Engineer: Which surface does this minibinder cover on its target, a bacterial DUF4197 domain-containing protein?

The target is: MVVICTIGIPAANAGWTDYLGKLKDTVASPKTAASGNQLTSSEMITALKQALNKGTQFAVEKLGQKGGFLNNSQVRIPMPSSLSWVEKSLRSLGQNTLADEFTATMNRAAEQAVPEAAAIFGRAIQAMSVADAKAILSGSDDAATHYFRERTEAALSKKMRPIVTQATEKAGVTSAYKRMTASAGGLGSFLSNETTDIDGYVTAKTLDGLFLMVAEEEKKIRANPLARSTELMKKVFAAYSQ

The starting binder is: MPKSRFEPFEDIVLYAAGRFLAELALVNGKEPQIEVFEEASREMERRGMSEEAEEFRRRFRRARQ

The two are predicted to dock like this:
């Protein structure tokens, strides 16, 4: 761990730390000026929050579109392996439309639930402390994603689950499945915890997919900070390039 | 006698499928789903799973009320 941190300095790849280090250098005043250091820190934190807001909102918008989960192989919610018999049964009985509906409903439910994340991420960014922002700036390429997951996962789950429940109750195939599991009877050992609570399964997979895409956006921001930069960052670079 | 479409299913899978199809027949209400439910019930009876088949029928009646 310490050896990795000592050896693995990502100096060759432009990232948050390099970009914001350059910003510090370009805005830096004479040494020992406490107010000058505070202004530089405030500007870096503002830039981080703006970039994270853009990245998280992009992820939410991409995943919240029709097909955002269903047609994205990275986040597509699969039939649980313990439920492959549902799909096989329906297909072998000529009910391919219903088999497709089960999978489509799970993914559509996720797509419908994800927009609830926009405000929750926005509040987490607004609530980000100076200490959290510094840890993210100096952390791994997914440090912001971990911050979001830790601070928002419970609230997201609480907001998303009712939306998922409504979607799976409206579709006939998933509604029939939920009625079956409500009276499991002799099926208790056959059904897993994931499969007895399909709404919980979909909600968890929705969150997994959401944070996967947030992590992808975070990596893009770290790799090319100017592509996601705000007017503050452009202003700082313009001042020093004169 | 023609083989049921459920003939290749293991007993526990047949039981689970029949439970699911009973609920599906109520929600969709279409004749093909009802026919598939009846076929599952007959296969269960053929295997000596008469108690399970009667459970399917009881759930089907309850689900349609």
């Amino acid at each position: 761990m310490v050896v990795i941190c000592t050896i693995g300095i990502p100096a060759a790849n432009a990232g948050w730390t390099d970009y914001l280090g350059k910003l510090k250098d370009t805005v830096a005043s004479p040494k020992t000026a406490a107010s000058g250091n505070q202004l530089t820190s405030s500007e870096m934190i503002t830039a981080l929050k703006q970039a994270l807001n853009k990245g998280t909102q992009f992820a939410v918008e991409k995943l919240g579109q029709k097909g955002g989960f269903l047609n994205n192989s990275q986040v597509r919610i699969p039939m649980p392996s313990s439920l492959s018999w549902v799909e096989k049964s329906l297909r072998s009985l000529g009910q391919n439309t219903l088999a497709d509906e089960f999978t489509a409903t799970m993914n559509r439910a996720a797509e419908q639930a994800v927009p609830e994340a926009a405000a929750i991420f926005g509040r987490a960014i607004q609530a980000m402390s100076v200490a959290d922002a510094k840890a993210i700036l100096s952390g791994s390429d997914d440090a912001a994603t971990h911050y979001f997951r830790e601070r928002t996962e419970a609230a997201l789950s609480k907001k998303m689950r009712p939306i998922v429940t409504q979607a799976t109750e409206k579709a006939g195939v998933t509604s029939a499945y939920k009625r079956m599991t409500a009276s499991a009877g002799g099926l208790g050992s056959f059904l897993s915890n994931e499969t007895t609570d399909i709404d919980g399964y979909v909600t968890a997979k929705t969150l997994d997919g959401l944070f996967l895409m947030v992590a992808e956006e975070e990596k893009k921001i770290r790799a090319n900070p100017l592509a996601r930069s705000t007017e503050l960052m452009k202003k700082v670079f313009a001042a020093y390039s004169q | 006698m023609p083989k049921s479409r459920f003939e290749p299913f293991e007993d526990i899978v047949l039981y689970a499928a029949g439970r699911f199809l009973a609920e599906l027949a109520l929600v969709n209400g279409k004749e093909p789903q009802i026919e598939v439910f009846e076929e599952a019930s007959r296969e269960m009876e053929r295997r000596g799973m008469s108690e399970e088949a009667e459970e399917f029928r009881r759930r089907f009646r309850r689900a349609r009320q």

Analyst: It covers a largely hydrophobic patch formed by the target's helical stretches around Trp85 to Leu98 and Gly172 to Met180, along with Leu187 and Phe190. The binder's first helix lies across it, helped by the opening loop and second helix. Residues we number up to 65 are the binder's, and higher ones are the target's. All structures and outcomes here are computed, with no experiment behind them.

Engineer: How does the first round, A17L+R19L, fare?

Analyst: It scores far below the start, which remains our reference, the best design so far. Binder Arg19 normally lies against target Met180 and Leu187 and hydrogen-bonds to the backbone of Met180, Ser183 and Ala184. Leucine cannot make those bonds, and at position 17 it may crowd target Trp85 and Ser89. The variant has no reliable placement, so either could be responsible.

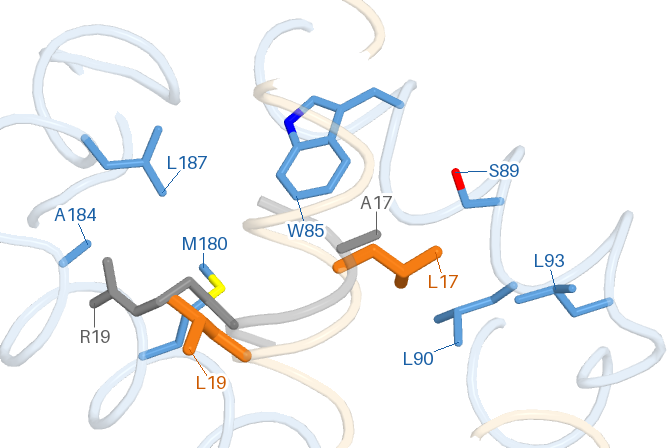
R19L and A17L near target Trp85, Ser89, Met180 and Leu187, with old side chains gray, new ones orange and target residues blue. Dashes in these pictures mark polar contacts in a single prediction; only those that persist from model to model count as bonds in the text.

Engineer: What about L26I+V36L?

Analyst: Predicted affinity rises, and this becomes the reference. On the second helix, Leu36 keeps valine's contact with target Leu93 and also reaches Gln95, while position 26 only grazes Arg179 either way. The longer reach plausibly helps, but contacts shift elsewhere too, and neither mutation is tested alone.

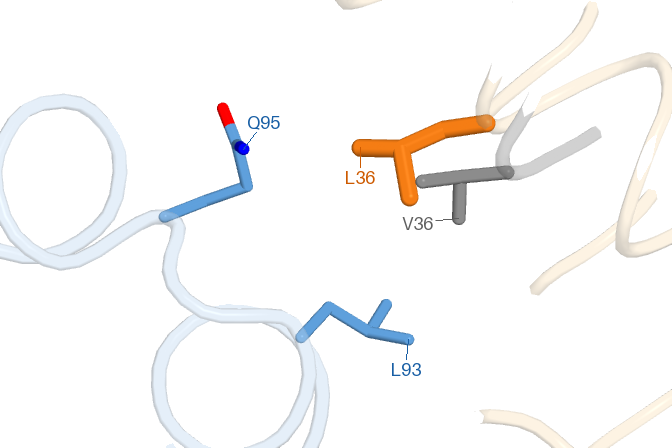
V36L beside target Leu93 and Gln95.

Engineer: And R5Y+F20L?

Analyst: That scores far below the reference. Binder Arg5 ordinarily hydrogen-bonds to the backbone of target Leu93, and Phe20 nestles among Leu90, Val173, Ala176 and Tyr177. With both replaced, no convincing complex emerges, perhaps because a loop anchor and the central packing suffer together.

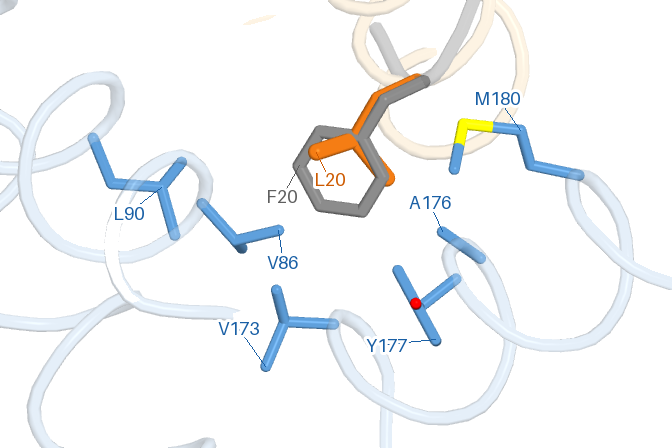
F20L among target Leu90, Val173, Ala176 and Tyr177.

Engineer: What happens with R19Y+F20L?

Analyst: Predicted affinity falls. Tyr19 preserves the contacts with target Met180 and Leu187 and still bonds to Ser183. Leu20, however, holds Ala176 and Tyr177 while losing Leu90 and Val173. Leucine seems too small for that hollow, although the tyrosine may share the cost.

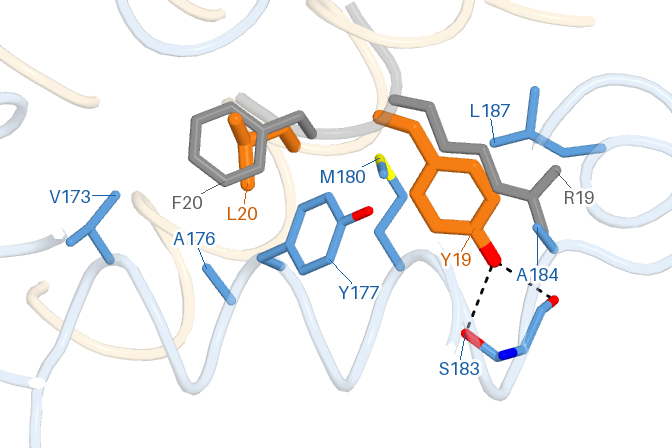
F20L and R19Y with target Val173, Tyr177, Met180 and Ser183.

Engineer: Where does F9V+V27E land?

Analyst: Far below the reference. In the binder's loop, Phe9 covers target Ser89 and Leu93, while Val27 on the first helix meets Gly172. Shrinking the ring could uncover hydrophobic surface, and glutamate brings a charge to accommodate, but there is no dependable structure to distinguish these effects.

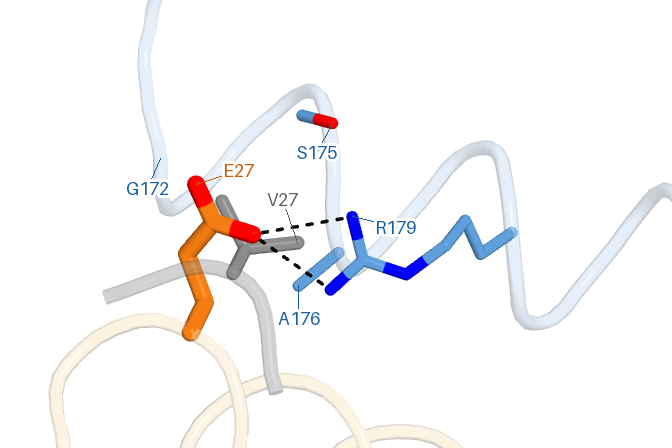
V27E near target Gly172, Ser175, Ala176 and Arg179.

Engineer: How about L24K+N28Y?

Analyst: Predicted affinity falls steeply. Binder Leu24 rests on target Ala176 in the reference, and Asn28 just brushes Leu98 and Gly172. Lysine would put a charge against nonpolar surface, and tyrosine may be too bulky. Both are inferences, since the variant's position is uncertain.

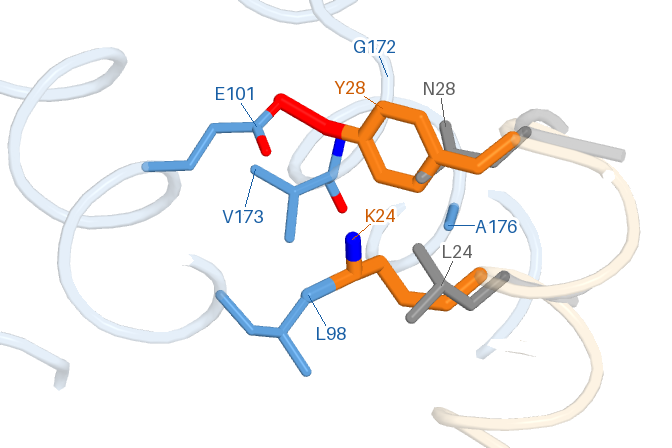
L24K and N28Y near target Leu98, Gly172, Val173 and Ala176.

Engineer: What does L24I+Q33Y do?

Analyst: It scores about level with the reference and is not carried forward. Ile24 keeps target Ala176 and adds Leu98. On the second helix, Tyr33 stays against Leu98 but gives up glutamine's hydrogen bond to Gln95. A gain and a loss may cancel, or both may matter little.

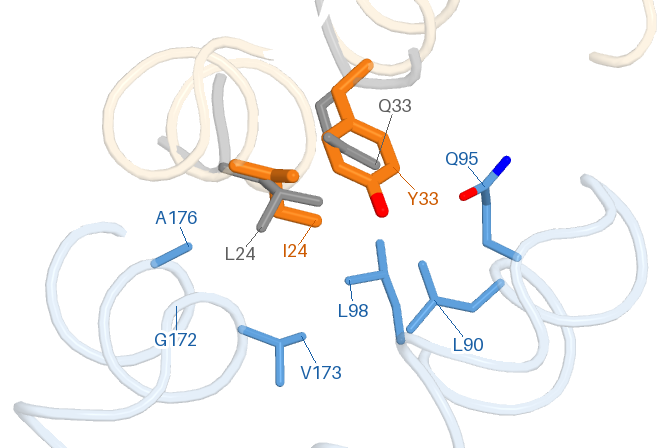
L24I and Q33Y with target Gln95, Leu98 and Ala176.

Engineer: And R19E+Q33Y?

Analyst: Here predicted affinity falls sharply, with no trustworthy bound arrangement. Tyr33 is tolerated in the previous pairing, so suspicion rests on Glu19. It is shorter than arginine and opposite in charge, probably a poor fit for lying along target Met180 and Leu187 while bonding to Ser183.

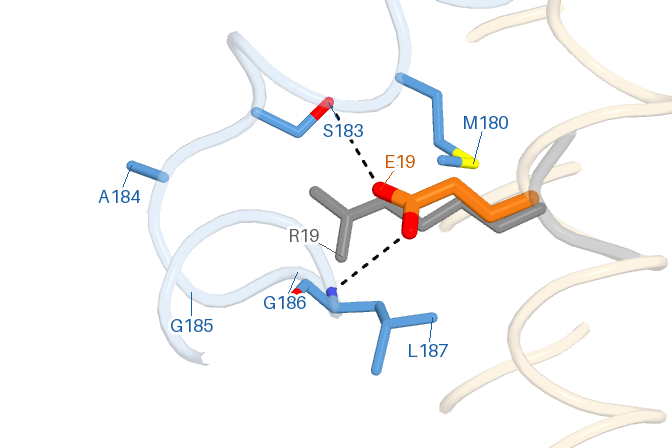
R19E beside target Met180, Ser183 and Leu187.

Engineer: What comes of N28T+R59L?

Analyst: It scores above the reference and replaces it. Arg59, on the binder's third helix, sits near target Arg179, whereas Leu59 makes no lasting target contact, so relief of charge repulsion is a reasonable explanation. Thr28 only skims Gly172. Elsewhere, binder Leu24 gains Val173 and Leu36 loses Leu93. The credit belongs to the pair.

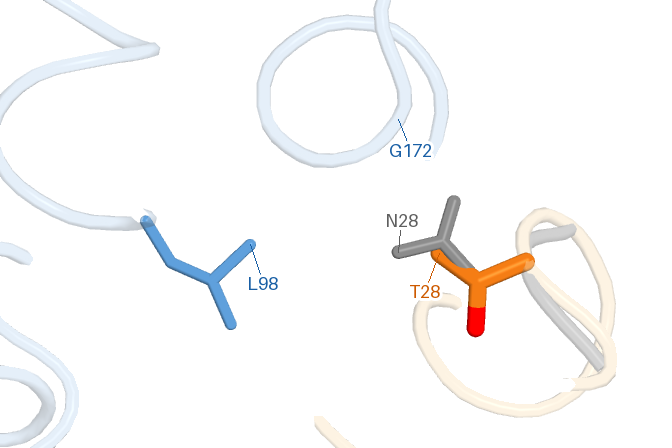
N28T near target Leu98 and Gly172.

Engineer: How does F6I+V27L compare?

Analyst: It scores far below the new reference. Binder Phe6 normally leans on target Leu93, and Val27 on Gly172. Both replacements remain hydrophobic, which suggests that shape matters at one or both sites, but the variant never settles into a credible complex that would show which.

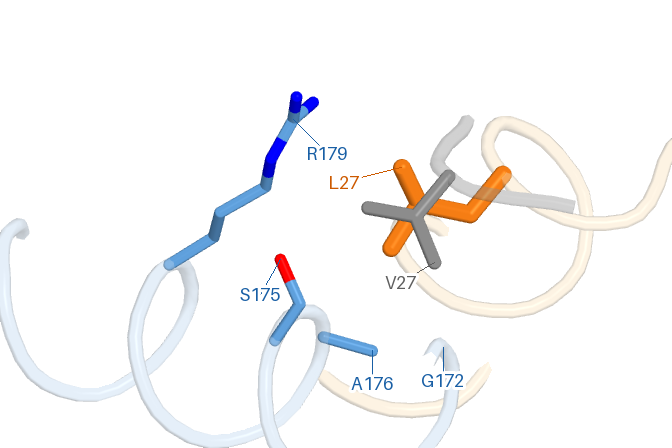
V27L facing target Gly172, Ser175, Ala176 and Arg179.

Engineer: What about I12W+R19T?

Analyst: Predicted affinity falls. Trp12, early in the first helix, retains the contact with target Phe190 and adds Trp85. Thr19 still touches Met180 and Leu187 but loses the bond to Ser183, and binder Phe20 slips off Val86. Threonine may be too short, or the large tryptophan may shift the helix.

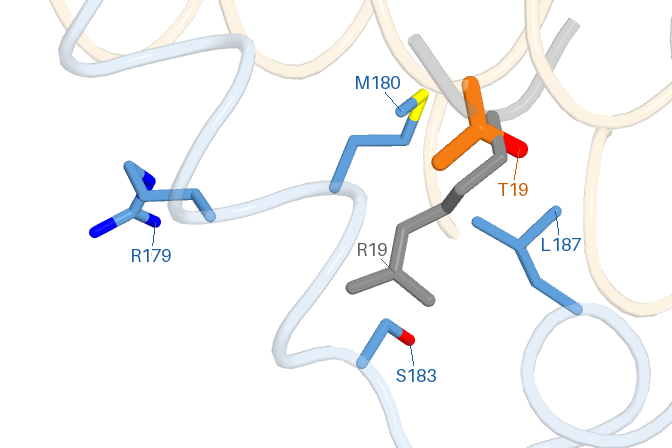
R19T with target Met180, Ser183 and Leu187.

Engineer: And S41L+F56Y?

Analyst: This pair scores above the reference and is carried forward. Position 41, on the second helix, has no persistent target contact before or after, and Tyr56, on the third, gains only a glancing one with Leu187. The contacts do not explain the result. Leucine favors helices more than serine does, so a steadier binder fold is one possibility.

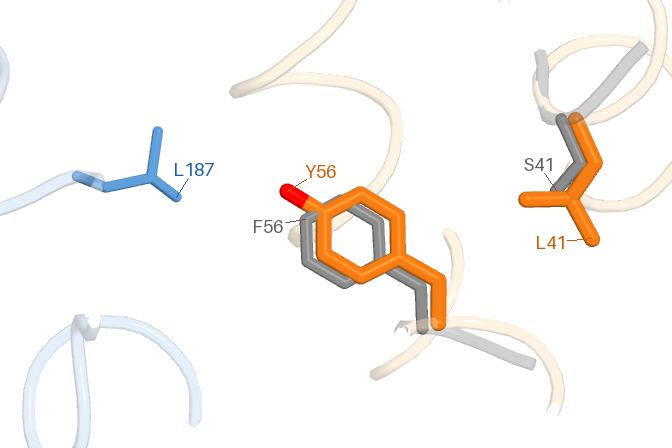
F56Y and S41L, shown with target Leu187.

Engineer: What does R5E+Q33M give?

Analyst: A large fall in predicted affinity. Met33 sits more firmly against target Gln95 and Leu98 than glutamine does, but Glu5 cannot donate arginine's hydrogen bond to the Leu93 backbone. The first helix also loses contacts with Val173, Gly172 and Arg179. The loop bond may help seat the whole binder, though this round does not isolate it.

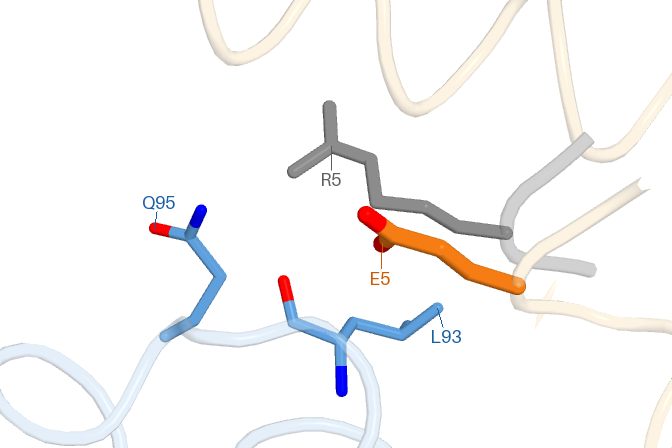
R5E beside target Leu93 and Gln95.

Engineer: How does L24G+L36K do?

Analyst: It scores far below the reference, and no clear binding mode is predicted. Glycine removes the side chain that covers target Gly172, Val173 and Ala176, and it tends to loosen helices. Lysine adds a charge where binder Leu36 meets Gln95. Either could be damaging.

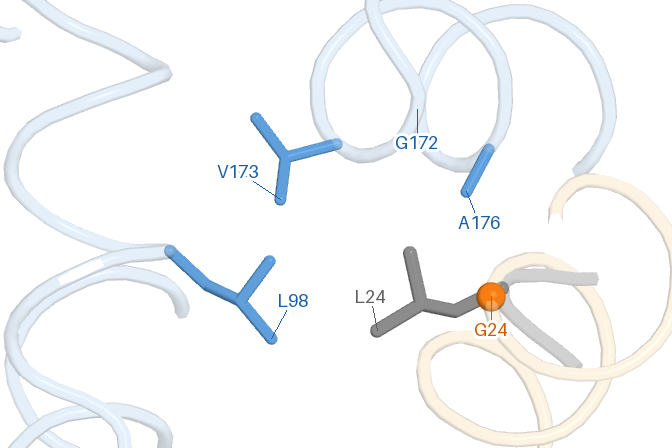
L24G laid onto the earlier design's pose, near target Gly172, Val173 and Ala176.

Engineer: And F20M+L21F?

Analyst: Predicted affinity falls. Met20 keeps target Val173, Ala176 and Tyr177 but loses Val86 and Leu90. Phe21 presses against Leu90 and Leu93, where leucine hardly reaches Leu93. Apparently a ring next door does not replace one at position 20, though its bulk could carry its own cost.

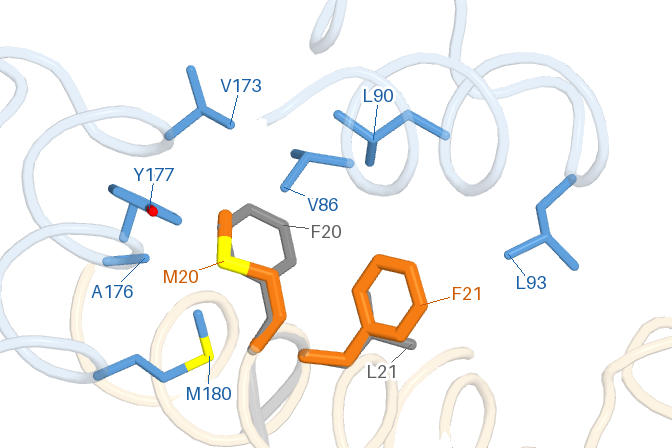
F20M and L21F among target Val86, Leu90, Leu93 and Tyr177.

Engineer: Where does F6I+F9Q come out?

Analyst: Far below the reference, without a reliable docked structure. Both loop phenylalanines normally lie on target Leu93, with Phe9 also covering Ser89. A branched aliphatic residue and a polar one probably cannot reproduce that broad hydrophobic cover.

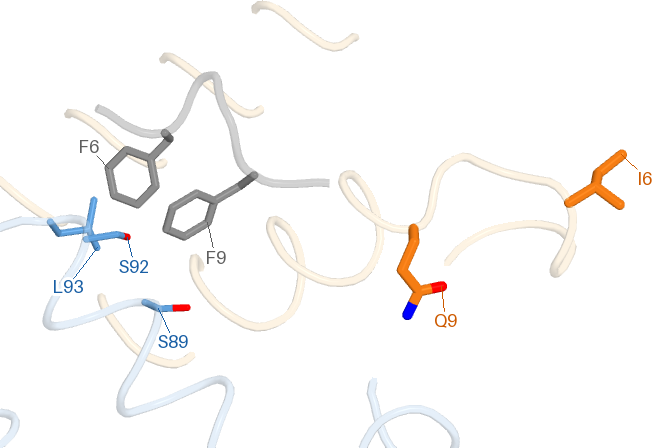
F9Q and F6I laid onto the earlier design's pose, near target Ser89, Ser92 and Leu93.

Engineer: What about F6L+V27E?

Analyst: It scores below the reference. Leu6 still touches target Leu93, and Glu27 keeps valine's contacts while adding a hydrogen bond to Ser175 and a salt bridge to Arg179. Meanwhile, binder Phe9 leaves Leu93 for Lys88 and Ser92. The new polar bonds may not repay that shift or the cost of stripping water from glutamate. Since Glu27 can be accommodated here, F9V looks the likelier problem in their earlier pairing.

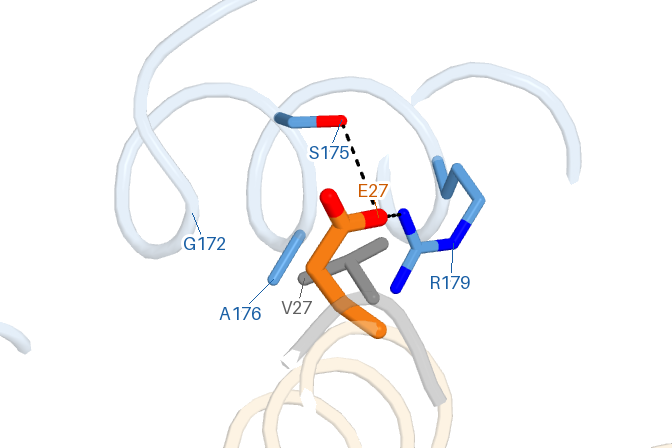
V27E with target Gly172, Ser175 and Arg179.

Engineer: Which design ranks highest overall?

Analyst: The one carrying L26I+N28T+V36L+S41L+F56Y+R59L, which scores far above the start and has a confidently predicted interface.

Its sequence is: MPKSRFEPFEDIVLYAAGRFLAELAIVTGKEPQIELFEEALREMERRGMSEEAEEYRRLFRRARQ

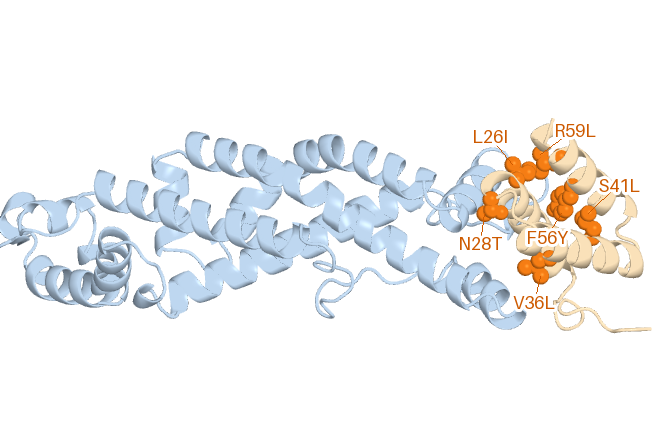
The whole final complex, with the target pale blue, the binder pale orange and side chains that differ from the start as orange spheres.

Engineer: So what does this target want from a binder?

Analyst: The predictions favor a helix with a well-fitted hydrophobic face. Phe20 spans the hollow between target Val86, Leu90, Val173 and Tyr177, and leucine, or perhaps isoleucine, at 24 covers Ala176. Binder Ile12, Tyr15 and Ala16 cover the area around Trp85, Leu187 and Phe190, with compact Val27 at Gly172. Along the edge, Arg19 bonds to target Ser183, and Glu23, never varied here, pairs with Arg179.

Beyond that helix, they favor Arg5 bonding to the backbone of target Leu93, aromatic rings at 6 and 9 over that leucine, and Leu36 against Gln95. They disfavor smaller residues at 20, lysine or glycine at 24, glutamate at 5 or 19, and probably a positive charge at 59 near target Arg179. Because the mutations come in pairs, each single-position preference is an inference, and added contacts alone do not ensure higher predicted affinity.